# Fitting a nanobody to an ABM domain

How does a binder cover greasy side chains while satisfying the polar groups among them? That is the problem posed by this ABM domain-containing protein from Bacillales, where helices, strands and a loop bring methionines and other hydrophobic residues together with charged ones. Our binder is a nanobody (VHH). Every structure and binding outcome here is computed, and none is measured.

Target: MKNEQYVMELVLFKLKEGTDKDSFHKAAAELSDALQTQLPGFKERQLLHTSDETQWTDIVYWSDMQMAVAAMEKLKSVPAFQTFASMIDSKDIHLLHLIPVNLET

Starting binder: QVQLVESGGGLVQAGGSLRLSCAASGITVRDVFMGWYRQAPGKERELVAGIEAGTGSTYYADSVKGRFTISRDNAKNTVYLQMNSLKPEDTAVYYCAAFDVRALYEWYWGQGTQVTVSS

Predicted complex (target, then binder):
């Protein structure tokens, strides 16, 4: 694994005001299931928030850039994604695709 | 209404160069992911080059690295693909695409421009 190539997709966002957290967690879990079963190149996901839950980060690992971008095309038609995305405040979304730096000594 | 209009395709001999342009309206190219895709007959469409929203960070498919350069002119709201050292394998219809994460992951596509590289 020391020279493994992958693409890390990092999405920073806030929830819409008044979003029910239990509903959001359920939608996020359903999206993880859809990623695992329906999206080629999916490797791993970690959803995180600040201690006050005001800023969220969704981290998704893809096998390469082609797969990461192809997933964005497919996700628009996935019901779990539609529900998840409907709870996000769209005005402050930031998305990056990041490449790992090999720091092995 | 978003429109992407590609231009600059054509016939060129191997080793030659072409510059593709994608003029956008209805979106601001700086604010969205912009990509060039290509599709050869009988093959799936593939991402050739991309430029990230805001930062302008670029991506290239391995098959074109060092030969193709994507760039963005925010004042003209236009994205370019400079294609150098063209090979017959680069023959395809080239499409400009935009992806807007803030518009609930909306995709927009141009109609495509033909690039043909003769040996």
């Amino acid at each position: 694994m020391k020279n493994e190539q992958y693409v890390m997709e990092l999405v920073l966002f806030k929830l819409k005001e008044g979003t029910d957290k239990d509903s959001f967690h359920k939608a996020a879990a359903e999206l993880s299931d859809a990623l695992q079963t329906q999206l080629p190149g999916f490797k791993e996901r970690q959803l995180l928030h600040t201690s006050d839950e005001t800023q969220w980060t969704d981290i998704v690992y893809w096998s390469d850039m082609q797969m990461a971008v192809a997933a964005m095309e497919k996700l628009k038609s996935v019901p779990a994604f539609q529900t998840f995305a409907s709870m996000i405040d769209s005005k402050d979304i930031h998305l990056l695709h990041l490449i790992p730096v090999n720091l092995e000594t | 209404q978003v429109q992407l209009v590609e231009s600059g395709g054509g016939l060129v001999q191997a080793g030659g160069s072409l510059r593709l342009s994608c003029a956008a309206s209805g979106i601001t190219v700086r604010d969205v992911f912009m990509g060039w895709y290509r599709q050869a007959p009988g093959k799936e469409r593939e991402l050739v080059a991309g430029i990230e929203a805001g930062t302008g960070s670029t991506y290239y498919a391995d098959s074109v690295k060092g030969r193709f350069t994507i760039s963005r002119d925010n004042a003209k709201n236009t994205v370019y693909l400079q294609m150098n050292s063209l090979k017959p394998e680069d023959t395809a219809v080239y499409y400009c695409a935009a992806f807007d994460v803030r518009a609930l992951y909306e995709w927009y596509w141009g109609q495509g421009t033909q690039v043909t590289v003769s040996s």

Numbering runs sequentially along each chain, without an antibody scheme. Substitutions are always in the binder, and each variant is compared with the running best, initially the starting design.

## 1. F99R + R102Q + W107Y

In CDR3, Phe99 rests on the target's Met72, Arg102 grazes its Ser90 and Ile93, and Trp107 covers its Val69, Met72 and Glu73. In this binder, the combination is predicted to reduce binding sharply. No reliable pose emerges. Lost cover over Met72 may matter, but the substitutions cannot be judged separately.

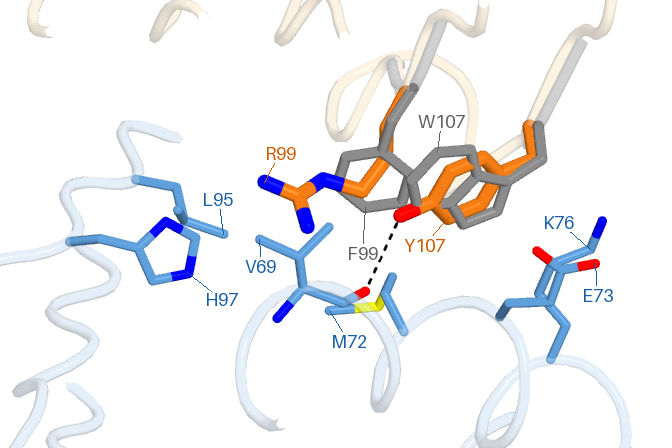
W107Y and F99R near target Val69, Met72 and Glu73, with old side chains gray, new ones orange and target residues blue. Only one of the repeated predictions is pictured each time, with dashes for its possible hydrogen bonds; a bond that most other predictions lack is treated as absent in the text.

## 2. Y59H + Y105R + E106M

Tyr59 in CDR2 touches the target's Met65 and hydrogen-bonds to its Gln66. In CDR3, Tyr105 meets target Phe81, and Glu106 forms a salt bridge with target Lys76. For this binder, the set is expected to hinder binding severely. Its placement becomes uncertain, perhaps because aromatic packing and a charge pair are disturbed together.

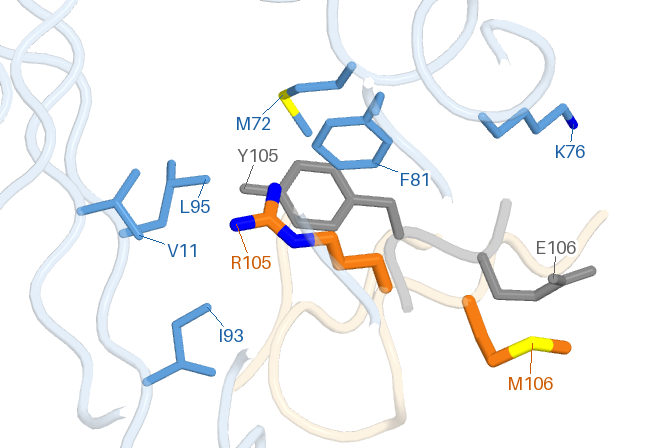
Y105R and E106M near target Lys76 and Phe81.

## 3. T55F + F99L + V101G

Thr55 in CDR2 brushes the target's Leu96, while Phe99 and Val101 lie against its Met72 and Ile93, respectively. The predicted effect on binding is strongly unfavorable. No convincing complex forms. Glycine removes a hydrophobic side chain and loosens the loop, though either companion could contribute.

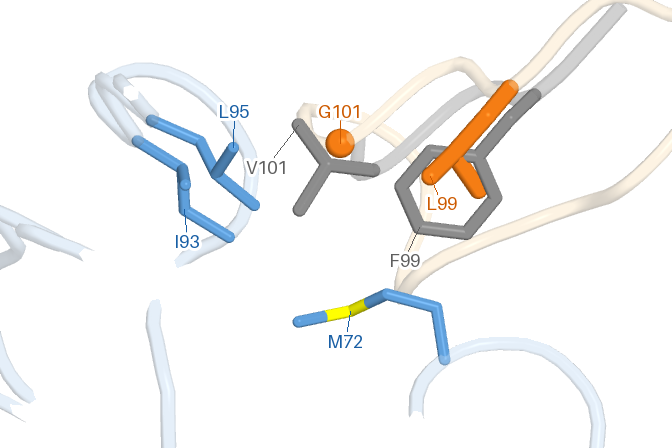
F99L and V101G near target Met72, Ile93 and Leu95.

## 4. Y105K

Here Tyr105, the partner of target Phe81, changes alone. When you put lysine there, predicted affinity falls steeply. Lys105 only skims target Lys76, and binder Glu106 loses its salt bridge, although binder Leu104 picks up target Ala85 and Ile93. A flexible cation is probably a poor replacement for a ring on this hydrophobic patch.

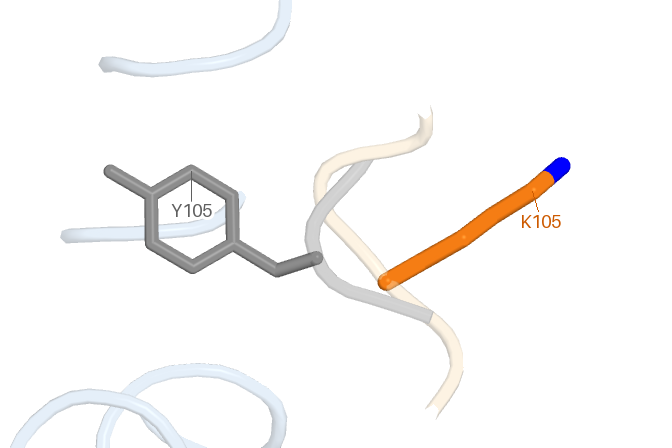
Y105K, with the old binder laid onto the new pose and no target residue near enough to draw.

## 5. Y59F

Tyr59 leans on the target's Met65 and hydrogen-bonds to its Gln66. In this binder, removing the hydroxyl boosts predicted binding. Phe59 lies against both residues, and binder Glu52 gains packing with target His97. The ring apparently matters more than the hydrogen bond, which must compete with water. This variant becomes the running best.

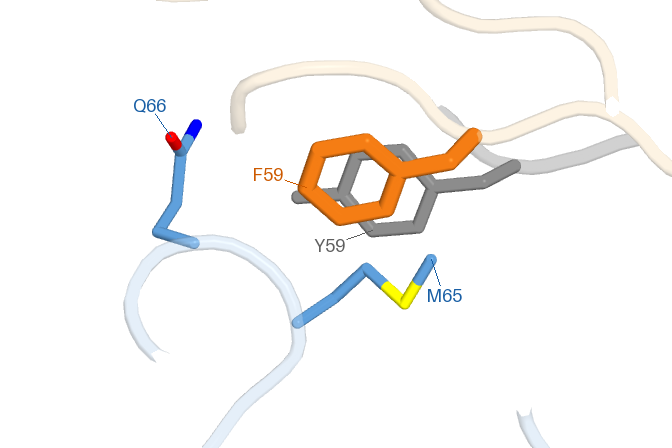
Y59F beside target Met65 and Gln66.

## 6. W107R

Trp107 covers the target's Met72 and Glu73 and hydrogen-bonds to the Met72 backbone. For this binder, arginine is predicted to hinder binding. Arg107 bonds to the Glu73 backbone and lies along Glu73 and Lys76, leaving Met72. Binder Phe99 and Tyr105 gain contacts, but these seem not to replace the broad indole. We keep tryptophan.

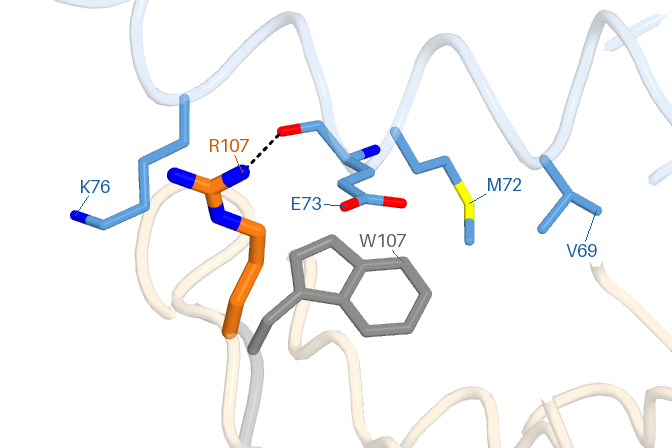
W107R near target Met72, Glu73 and Lys76.

## 7. R102Y

In the running best, Arg102 hydrogen-bonds through its backbone to target Ser90 and also bonds to the backbone of target Ile93. The computed effect of tyrosine on binding is unfavorable. Tyr102 keeps the Ile93 bond, adds packing there and bonds to target His94. However, the Ser90 bond goes, as does binder Leu104's backbone bond to target Lys76, suggesting a less comfortable fit for CDR3. Arginine stays.

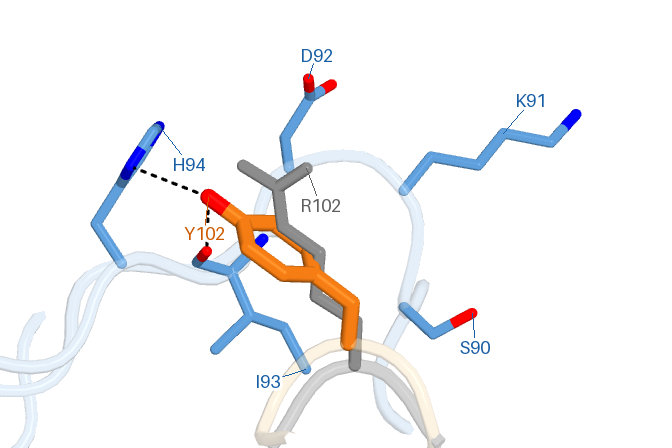
R102Y beside target Ser90, Ile93 and His94.

## 8. F99L

Phe99 sits against the target's Met72. When you put leucine in its place, predicted affinity holds about steady. Leu99 still reaches Met72, though binder Val101 loses touch with target Leu95. An aromatic ring seems unnecessary here, but the running best is unchanged.

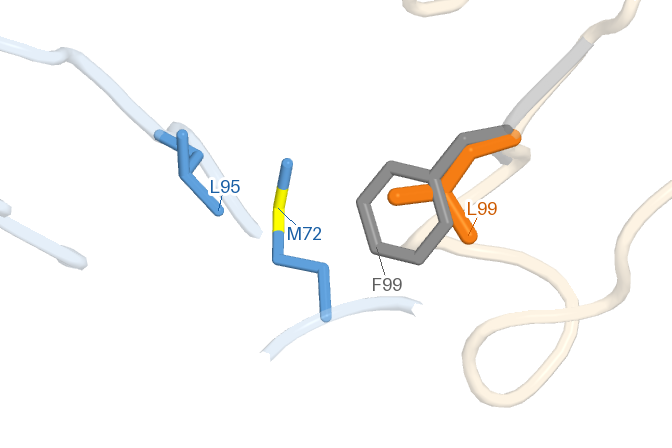
F99L near target Met72 and Leu95.

## 9. F59M

Phe59 spans the target's Met65 and Gln66. In this binder, methionine reduces predicted binding. Met59 retains only Met65, while binder Glu52 adds a bond to the backbone of target His97. A flat, rigid ring probably suits this helix surface better than a flexible chain, and phenylalanine stays.

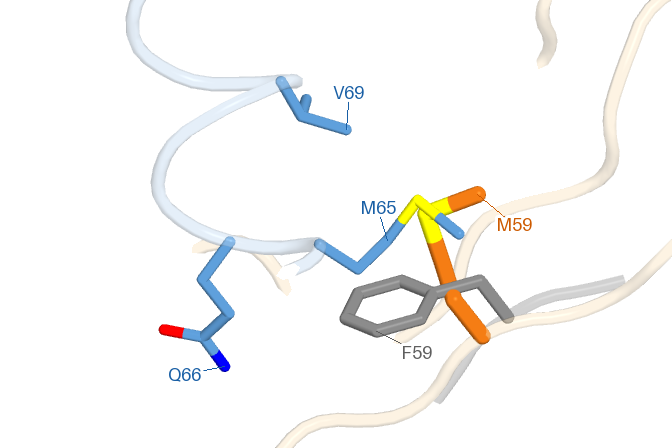
F59M near target Met65, Gln66 and Val69.

## 10. E52A

Glu52 in CDR2 both lies against the target's His97 and hydrogen-bonds to it. For this binder, alanine is expected to hinder binding greatly. The complex has no dependable pose. A methyl group cannot accept a hydrogen bond, so an important anchor may have gone.

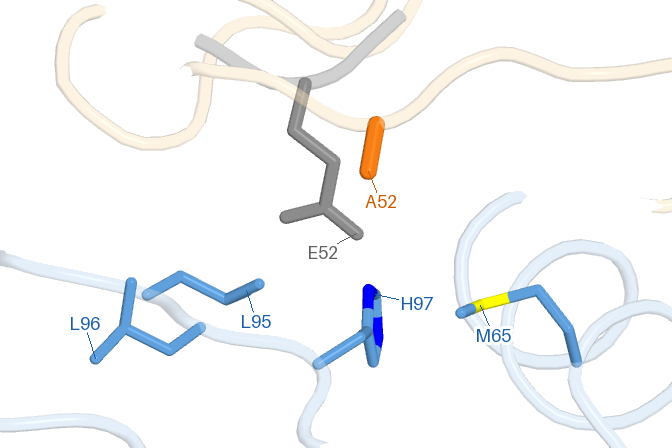
E52A near target Leu95, Leu96 and His97.

## 11. F99L + L104E + Y105Q

Phe99 and Tyr105 contact the target's Met72 and Phe81, respectively, while Leu104 bonds through its backbone to target Lys76. The modelled effect on binding is highly unfavorable. Leu99 keeps Met72, but Glu104 finds no lasting partner and Gln105 merely brushes Lys76 and Phe81. Since F99L alone changes little, suspicion falls on the two polar substitutions, without distinguishing them.

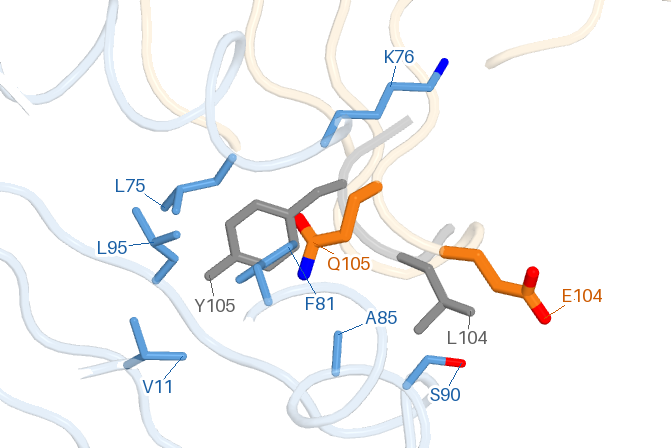
L104E and Y105Q near target Lys76, Phe81 and Ala85.

## 12. E52S + T55M + R102H

Glu52 holds the target's His97, Thr55 grazes its Leu96, and Arg102 bonds to its Ser90 and Ile93. When you put these substitutions into the binder, predicted affinity drops sharply. No trustworthy pose remains. Shortening residue 52 could suffice, as alanine suggests, but it is not isolated here.

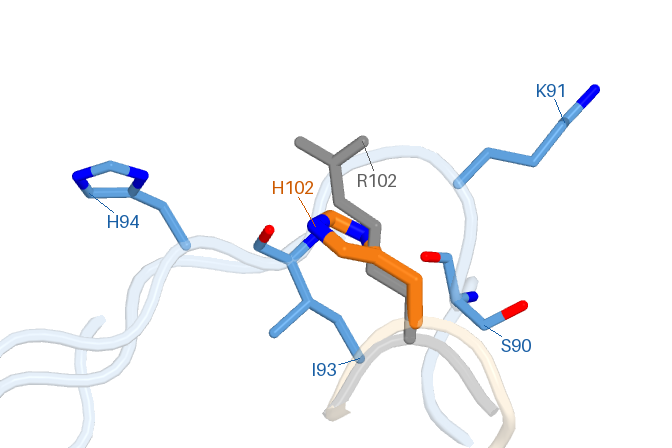
R102H near target Ser90, Lys91, Ile93 and His94.

## 13. E52L

Glu52 supplies both packing and a hydrogen bond to target His97. In this binder, leucine is predicted to reduce binding drastically. Again the binder cannot be placed with confidence. Bulk without a polar tip is apparently insufficient.

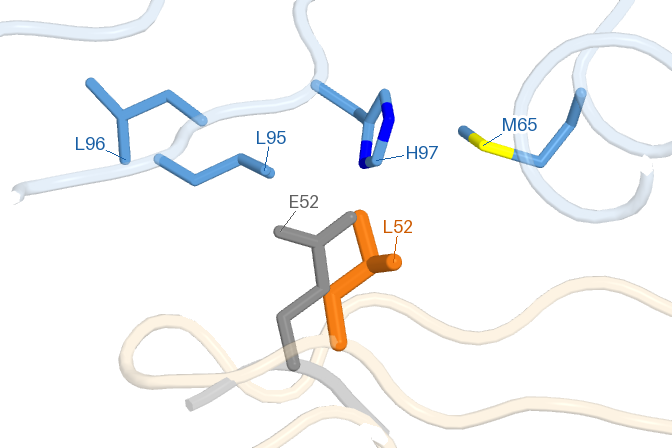
E52L near target Met65, Leu95 and His97.

## 14. E52D

Glu52, the partner of target His97, now loses one methylene. For this binder, that hinders predicted binding, though less than alanine or leucine does. Asp52 hydrogen-bonds to His97, including its backbone, but no longer nestles against it, and binder Phe59 loses target Gln66. The carboxylate seems to preserve the pose, while glutamate's reach improves the fit. Glutamate stays.

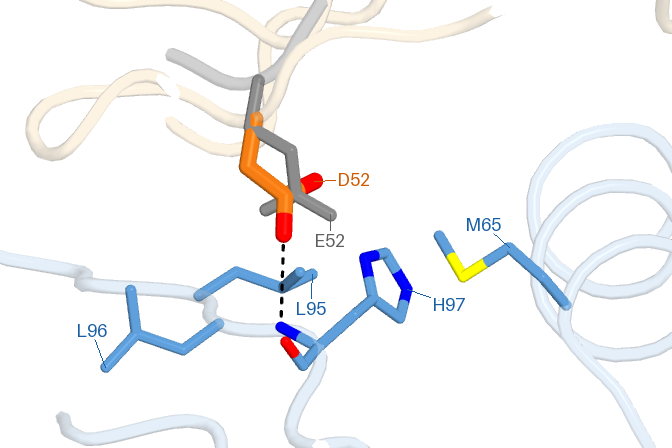
D52 replacing Glu52 (E52D) near target Leu96 and His97.

## 15. G54F

Gly54 in CDR2 makes no persistent contact with the target. The predicted effect of phenylalanine on binding is favorable. Phe54 has no stable partner either. Binder Phe59 trades target Gln66 for Val69, and binder Leu104 loses its bond to target Lys76. These contacts do not explain the gain, although replacing glycine might stiffen the loop. This variant becomes the running best.

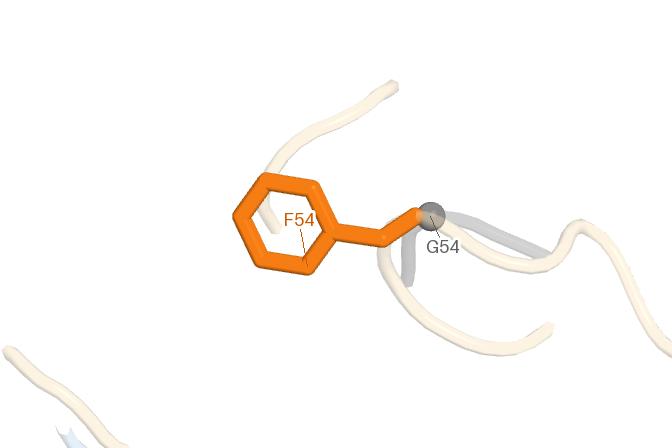
G54F, with no target residue near enough to draw.

## 16. R30S

Arg30 in CDR1 has no regular target partner. When you put serine there, computed affinity is essentially unchanged. Ser30 also stays clear of the target, while binder Leu104 regains its bond to target Lys76. The position appears tolerant, and the running best stands.

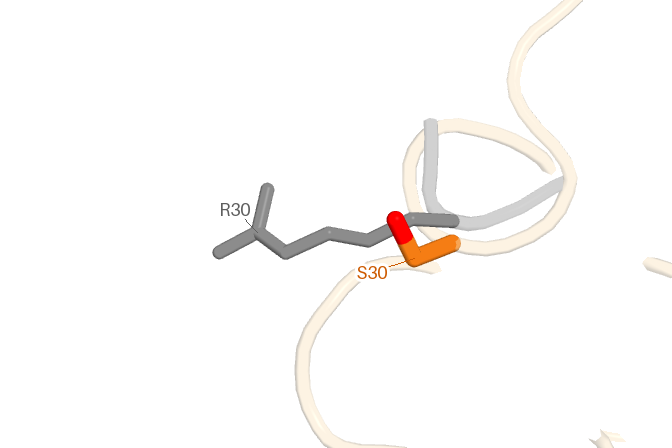
R30S, with no target residue close enough to show.

## 17. T55D

Thr55 makes only glancing contact with target Leu96. In this binder, aspartate reduces predicted binding. Asp55 touches Leu96 just as lightly, so the contacts offer no explanation. An unpaired charge near a hydrophobic side chain may be costly. We keep threonine.

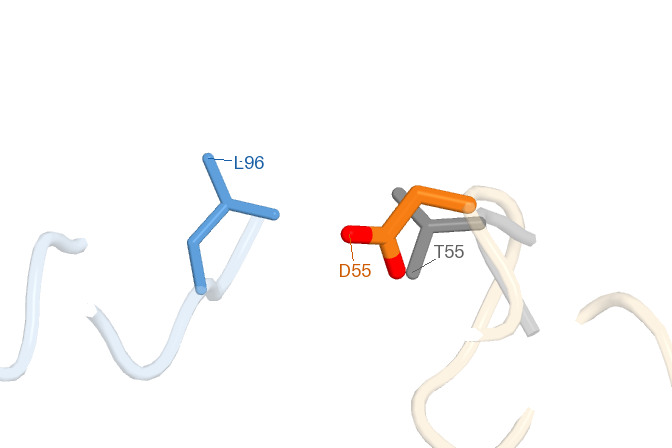
T55D beside target Leu96.

## 18. R30S + V32A + F99G

Arg30 and Val32 in CDR1 have no sustained target contacts, while Phe99 rests on target Met72. For this binder, the combination is predicted to help binding greatly. Ser30 and Ala32 remain off the interface, and Gly99 scarcely reaches Met72. Binder Phe54 now settles against target His94 and Leu95, binder Arg102 shifts its bond from the target's Ile93 backbone to that of Lys91, and binder Tyr37 lets go of target Glu73.

Smaller side chains may let the loops reseat. R30S alone is about neutral, but V32A and F99G are not separated. All three are carried forward.

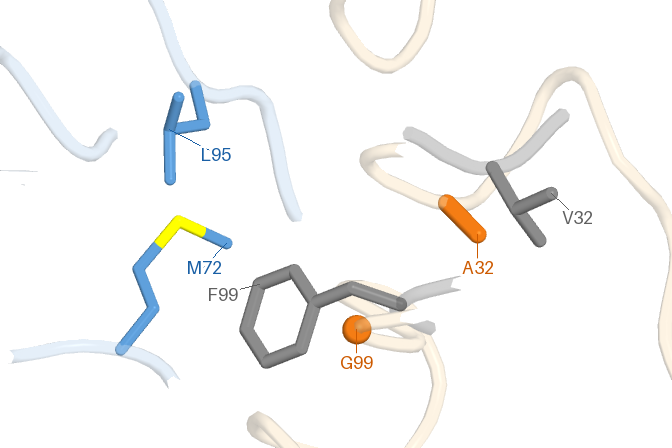
F99G and V32A, shown with target Met72 and Leu95.

## What this target asks of a binder

The overall best is variant 18, carrying R30S + V32A + G54F + Y59F + F99G. It has a confidently modelled interface and is predicted to bind far better than the start.

Final binder: QVQLVESGGGLVQAGGSLRLSCAASGITVSDAFMGWYRQAPGKERELVAGIEAFTGSTFYADSVKGRFTISRDNAKNTVYLQMNSLKPEDTAVYYCAAGDVRALYEWYWGQGTQVTVSS

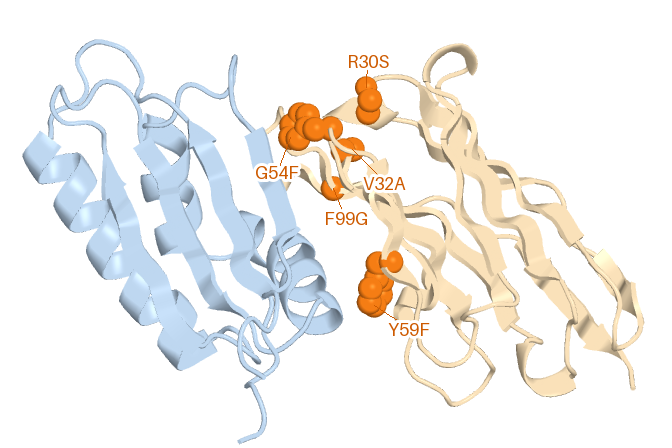
The final complex, with the target pale blue, the binder pale orange and side chains that differ from the start as orange spheres.

The predictions favor aromatic cover for the target's helices: binder Phe59 on Met65 and Gln66, Trp107 on Met72 and Glu73, and Tyr105 among Met72, Leu75, Phe81 and Leu95. Binder Phe54 and Val101 add hydrophobic contact around target Ile93 and Leu95.

Among polar groups, they favor glutamate at binder position 52 for target His97, and arginine over tyrosine at 102, beside target Ser90 and Lys91. Binder Glu106 pairs with target Lys76, and binder Leu104 meets target Ala85 and Ile88, though neither is tested alone. Position 99 can be as small as glycine, at least alongside Ser30 and Ala32.

The predictions argue against replacing the binder's rings at 105 and 107 with cations or at 59 with methionine, placing aspartate at 55, and shortening or removing the acidic side chain at 52.